Side-chain recognition between an antibody Fv and a DUF5615 domain-containing protein

The surface that this antibody Fv covers on its target, a DUF5615 domain-containing protein, has a partly hydrophobic helical face on one side and a patch of charged and nonpolar side chains on the other. Between them runs an arginine-rich loop and strand, whose backbone pairs with the binder's CDR-H3. All structures and binding effects described here come from computational prediction, not from laboratory measurement.

Target sequence: MKFVADENLDRQVVERLRGDGHVVWYVAEMAPGVSDQDVLNLANHEQAVLVTADKDFGELVFRQHLLSPGVILLRLTELLPTVKAEVLARAITGHMKEMAGNFVVVSHRAIRIRQSRT

Starting binder: VH: QVQLVESGGGVVRPGRSLRLSCAASGFTGDLAAENWVRQAPGKGLEWVAYIYLGELFKYYRDSVKGRFTISRDDSKNTLYLQMNSLRTEDTAVYYCARIGFIVETDEGATLDPEVWGLGTTVTVSS VL: DIVMTQSPLSLSVTPGEPASISCRSSQSLDDFDGSISLDWYLQKPGHSPQLLIYLVSYRASGVPDRFSGSGSGTEYTLKISRVEAEDVGVYYCMQSTELPFTFGQGTKLEIK

Binder residues carry the label VH or VL, and unlabelled residues belong to the target. Numbering is sequential along each chain. Each candidate is made from and compared with the template, the best design so far, which at first is the starting binder.

1. VH L31→W replaces a leucine resting against R90 on the helix, and VH L111→Q one that only grazes R109. The prediction flags the pair as a possible no-op for affinity, and the template stays. The tryptophan still lies against R90 and the glutamine remains marginal, while the backbone hydrogen bond from VH G100 to R109 is lost. The larger ring apparently finds little extra to hold.

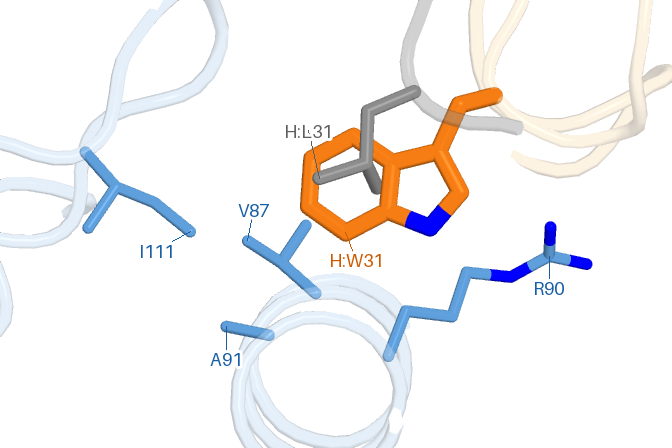
VH L31→W beside V87, R90, A91 and I111, with the old side chain gray, the new one orange and target residues blue. The close-ups each come from a single predicted structure, whose polar contacts are dashed; some don't hold up in repeat predictions, and the text doesn't count them.

2. VH L31→I, VH G100→L and VH E104→D alter, respectively, the R90 contact, the backbone bond to R109, and a glutamate that pairs with the backbone of I111 and I113 while forming salt bridges to R112 and R114. With these substitutions, the binder is expected to bind far less tightly. No reliable pose emerges. Leucine may crowd the loop, or the shorter aspartate may fall short of the arginines, but the effects cannot be separated.

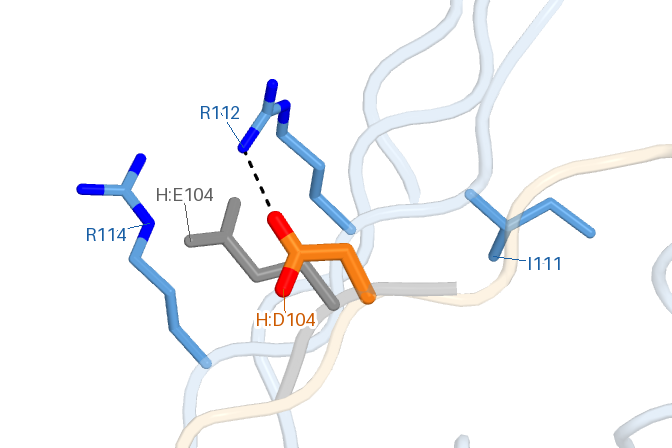
VH E104→D with target residues I111, R112 and R114.

3. VL S35→T adds a methyl group to a serine hydrogen-bonded to R112, and VL L99→Q replaces a leucine lying against H108. Taken together, they appear in the model to disfavor binding strongly. The binder cannot be placed with confidence, so crowding near R112 and loss of nonpolar cover for H108 are only possible explanations.

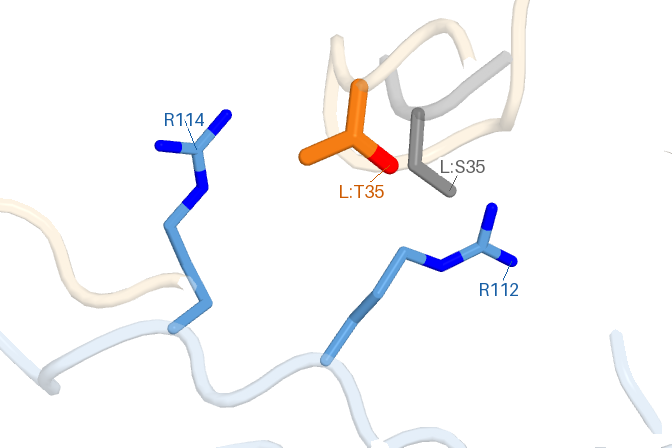
VL S35→T near target residues R112 and R114.

4. VL M94→W enlarges a residue at the fringe of R109. Under this substitution, predicted affinity for the target goes down. The tryptophan makes no better contact, and both the VH G100 bond to R109 and the VL F32 contact with F103 disappear. Its bulk probably disturbs the neighboring loops.

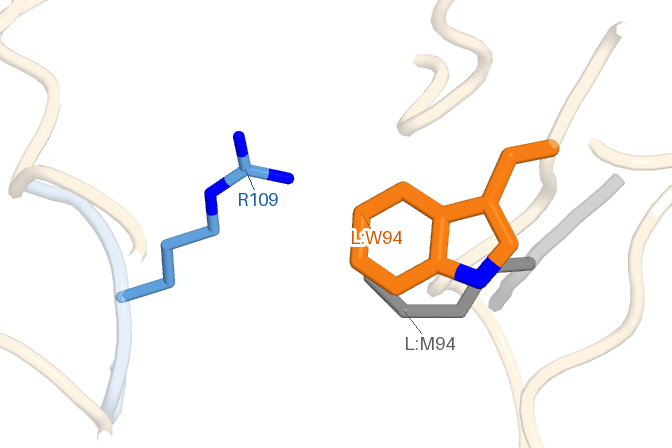
VL M94→W beside target residue R109.

5. The binder is changed by VL D39→N, at an aspartate that forms a salt bridge with R109. What follows for predicted binding is severe impairment, with no dependable pose. Asparagine is nearly the same size but neutral, so this single substitution suggests that the negative charge beside R109 is what matters.

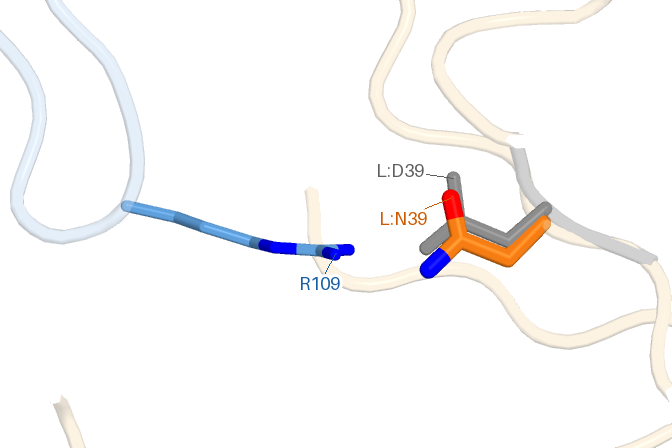
VL D39→N beside R109, with the variant laid onto the template's pose.

6. VH F101→I replaces a ring lying along H108 through I111, VH V103→I enlarges a residue touching H95, and VL D31→E lengthens the acid paired with R75. Predicted affinity for this variant goes down sharply, and its placement is unresolved. Each substitution keeps its broad chemical class, which suggests that shape or reach matters at one or more of these sites.

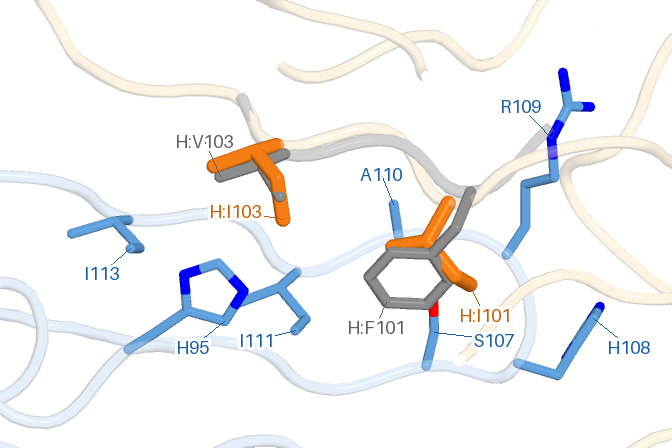
VH F101→I and VH V103→I among H95, H108, R109, A110 and I111.

7. VH T105→M changes a contact with I113, VL F32→D removes a ring set against K55, E59, L73 and F103, and VL S35→D replaces the serine bonded to R112. The prediction flags a possible affinity loss. The pose shifts: methionine meets E98, I113 and Q115, VL D32 touches T77, and VL D35 pairs with R75. Although other contacts also form, those of VH Y52 with V87, VH F57 with L79 and VH I99 with R109 are lost, which may outweigh the gains.

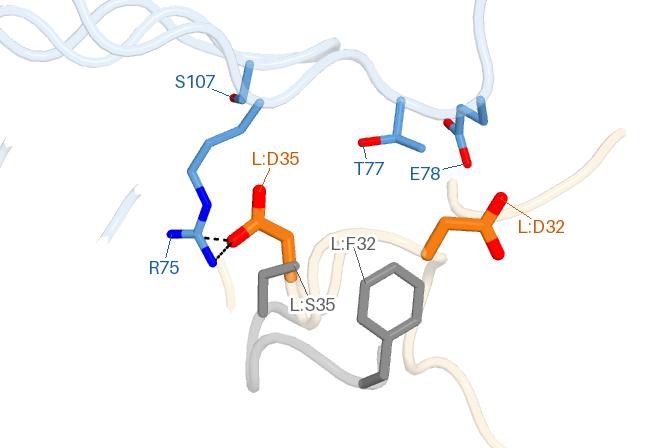
VL F32→D and VL S35→D near R75, T77, E78 and S107, with the old binder laid onto the new pose.

8. VH F57→S removes a ring touching L79 and V83, VH T105→L alters the I113 contact, and VL D33→L replaces an acid only loosely near V105, R112 and R114. With these substitutions, the binder is expected to bind about as tightly, and the template stays. The serine keeps only V83, VH L105 keeps I113, and VL L33 settles against F103 and V105. Nonpolar contact gained on one flank may offset that lost on the other. VL S35 also loses its bond to R112, which therefore seems dispensable.

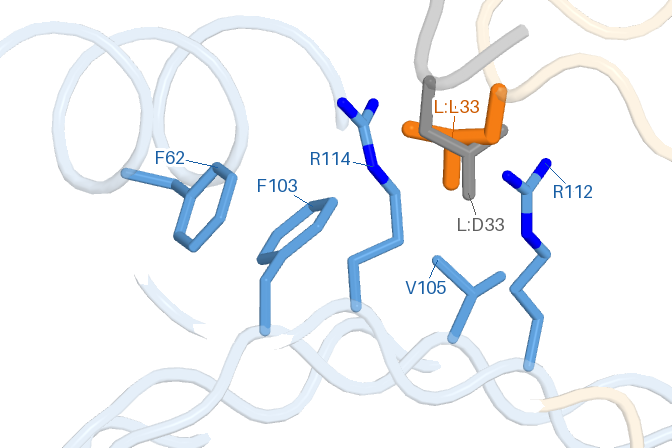
VL D33→L among F62, F103, V105, R112 and R114.

9. VH I102→M changes a residue that lies against R109 and A110 and pairs with the target backbone. It comes with VH L111→F, at the edge of R109, and VL F32→E, at the ring touching K55, E59, L73 and F103. Taken as a set, they appear to disfavor modelled binding heavily. No trustworthy pose results. Losing a β-branched residue could loosen the strand pairing, and a new acid could be repelled by E59, but neither effect is isolated.

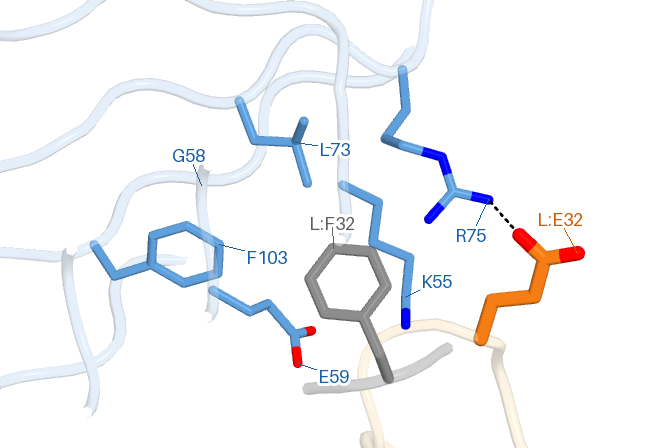
VL F32→E near K55, E59, L73, R75 and F103.

10. VH G100→P and VL D39→A alter residues that hold R109 by a backbone hydrogen bond and a salt bridge, while VL S35→G removes a side chain touching R112. Under these substitutions, computed affinity falls steeply, and the binding geometry is uncertain. Given candidate 5, loss of the aspartate could be enough, though proline may also distort CDR-H3.

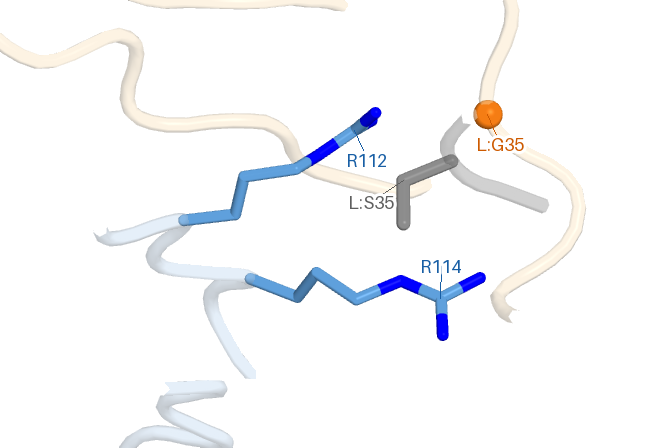
VL S35→G near target residues R112 and R114.

11. The binder is changed by VH L31→Q, at the leucine against R90, and VL S37→L, at a serine hydrogen-bonded to R112. What follows for predicted binding is enhancement, and both substitutions enter the template. The new side chains merely brush R90 and A110, respectively. Elsewhere, VH E104 settles against R112 and VL D33 gains a salt bridge to R114, so the benefit may be indirect.

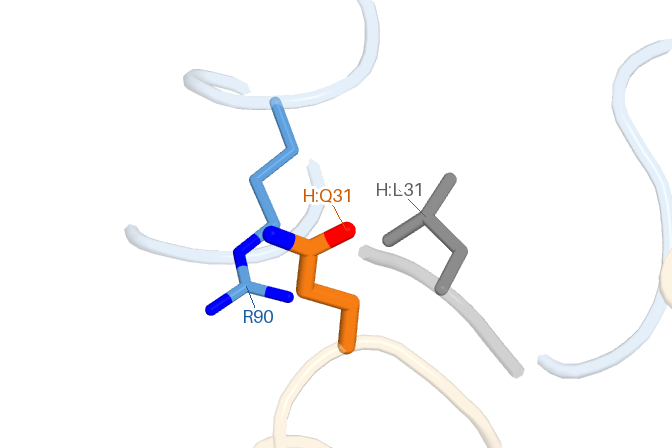
VH L31→Q beside R90, with the old binder laid onto the new pose.

12. VL F32→Q replaces the ring that now touches K55, E59, L73, F103 and V105. Predicted affinity for this variant goes up, and it becomes the template. The glutamine only skims R112 and R114, but the backbone of neighboring VL D33 gains a hydrogen bond to R112. A neutral polar residue may let CDR-L1 sit better on this charged patch, without the negative charge introduced in candidates 7 and 9.

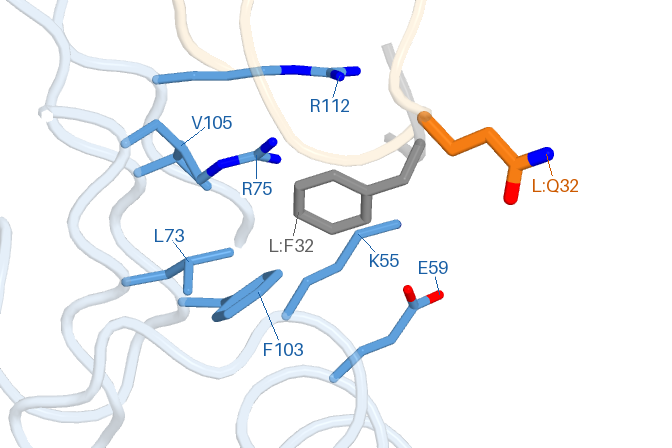
VL F32→Q among K55, E59, L73, F103, V105 and R112.

13. VH E104→I replaces the glutamate that pairs with the target strand and forms a salt bridge with R112. VL S35→Q lengthens a serine now only lightly touching A110, I111 and R112. The prediction flags a possible loss of affinity. Isoleucine preserves the backbone bonds and still touches R112, but the salt bridge goes, as does a backbone bond from VL G34 to R112, while the glutamine stays peripheral. Poorer polar pairing with R112 is a likely cause.

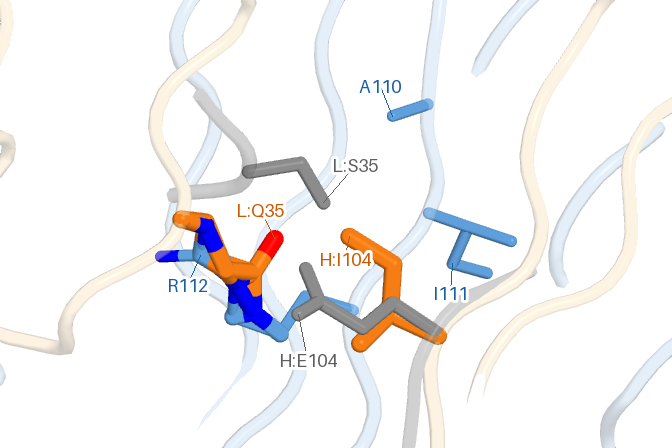
VH E104→I and VL S35→Q beside A110, I111 and R112.

14. VH T105→L alters a slight contact with I113, VH D106→Y replaces an acid hydrogen-bonded to the Q115 backbone, and VL F101→L removes a ring against H108. With these substitutions, the binder is expected to bind much less tightly. It adopts a different pose, in which VH L105 and VH Y106 make only glancing contacts around R114 and VL L101 has no stable partner. The old contacts with Q115 and H108 may help to orient the Fv.

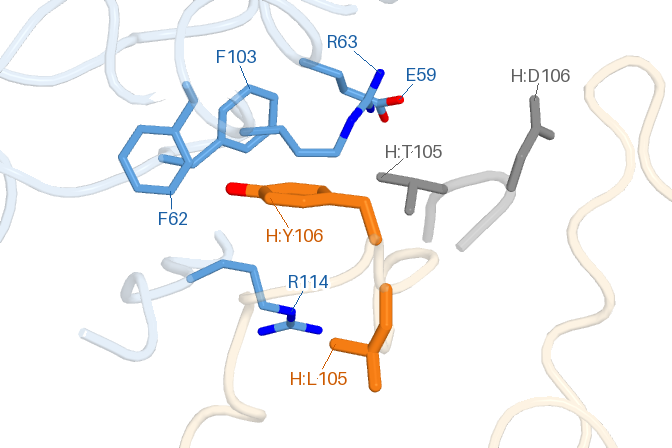
VH D106→Y and VH T105→L near E59, F62, R63, F103 and R114, with the old binder laid onto the new pose.

15. VH G100→D adds a side chain where the backbone bonds to R109, and VH V103→W enlarges the residue touching H95. Taken as a pair, they appear in the prediction to disfavor binding greatly. The tryptophan reaches H95, I111 and I113, yet the bond to R109 is lost, along with that from VL D33 to R112. Even a complementary charge may fit poorly in place of this glycine, although the tryptophan could share the blame.

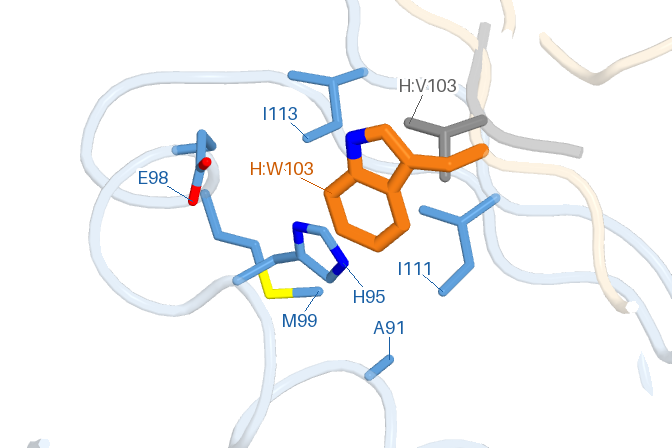
VH V103→W among A91, H95, E98, M99, I111 and I113.

16. VH Q31→L restores leucine where glutamine has no lasting contact, VH Y50→E replaces a tyrosine at the margin of H108, and VH Y52→W replaces one that touches V87 and bonds to the H108 backbone. Under these substitutions, predicted affinity goes up, and all three pass into the template. Leucine covers V87, R90 and A91, glutamate hydrogen-bonds to H108, and tryptophan spans V87 and H108. Fuller cover of the helix and a polar partner for the histidine plausibly help, though no substitution can be credited alone.

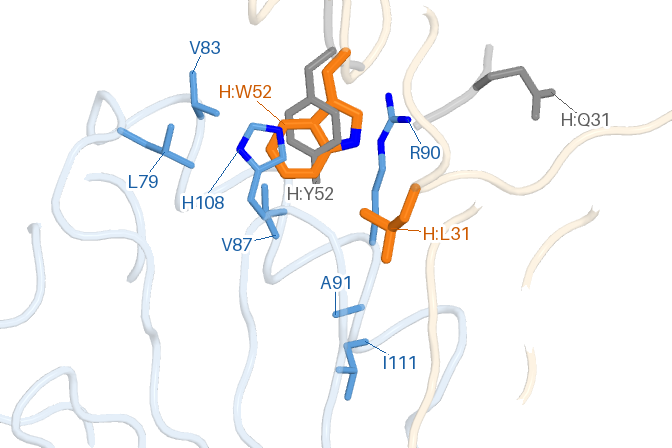
VH Y52→W and VH Q31→L near V83, V87, R90, A91 and H108.

17. The binder is changed by VH L53→S and VH L56→R, at leucines that together cover V83, E86, V87 and R90. What follows for predicted binding is impairment, and the template stays. Both new side chains scarcely reach the helix, and the arginine forms no salt bridge with E86. This face seems to reward nonpolar contact, even beside its charged residues.

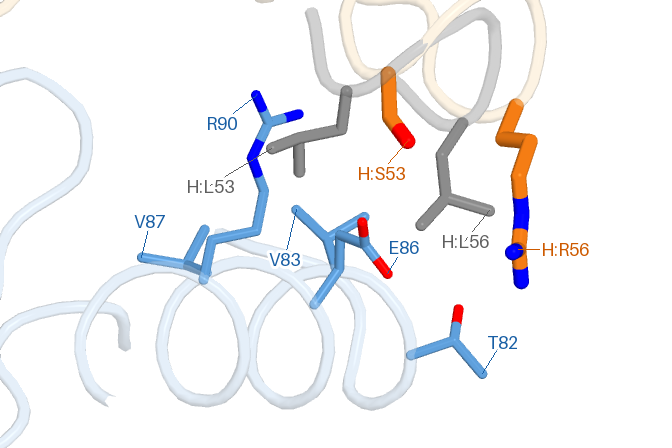
VH L53→S and VH L56→R along T82, V83, E86, V87 and R90.

Candidate 16 ranks best overall, with a confidently modelled interface and far better predicted binding than the start. It carries VH Y50→E, VH Y52→W, VL F32→Q and VL S37→L, while VH position 31 has returned to leucine.

Final binder: VH: QVQLVESGGGVVRPGRSLRLSCAASGFTGDLAAENWVRQAPGKGLEWVAEIWLGELFKYYRDSVKGRFTISRDDSKNTLYLQMNSLRTEDTAVYYCARIGFIVETDEGATLDPEVWGLGTTVTVSS VL: DIVMTQSPLSLSVTPGEPASISCRSSQSLDDQDGSILLDWYLQKPGHSPQLLIYLVSYRASGVPDRFSGSGSGTEYTLKISRVEAEDVGVYYCMQSTELPFTFGQGTKLEIK

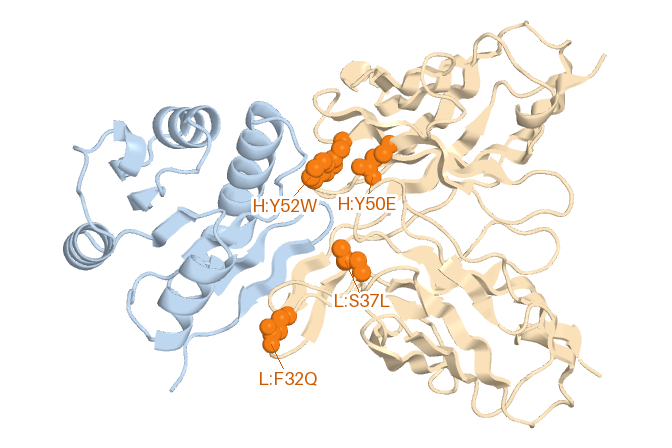
The whole final complex, with the target pale blue, the binder pale orange and side chains that differ from the start as orange spheres.

The predictions favor a binder that surrounds R109 with acids and pairs with the adjoining strand. The clearest requirement is the negative charge of VL D39, which is joined at R109 by VH E114, VL S96 and the backbone of VH G100. VH I102 and VH E104 supply the strand pairing, with aromatic VH F101 alongside, and the VH E104 side chain also meets the charge of R112. VH D106 holds the far end at Q115.

On the helix, the predictions favor leucines at VH 31, 53 and 56 and a large aromatic residue at VH 52. H108 is suited by a hydrogen-bonding partner at VH 50 and nonpolar cover from VL L99. In CDR-L1, glutamine is preferred to phenylalanine at VL 32, leucine fits at VL 37, and aspartates at VL 31 and 33 meet the basic residues nearby.

The predictions argue most directly against neutralizing VL D39 or putting tryptophan at VL 94. Less certainly, because these substitutions come in groups, they disfavor replacing VH G100, VH E104 or VL S35, placing an acid at VL 32, and making the CDR-H2 leucines polar. Added side-chain contact alone is a poor guide on this surface, where the favored designs keep both the backbone bonds and the charge pairs along the central loop and strand.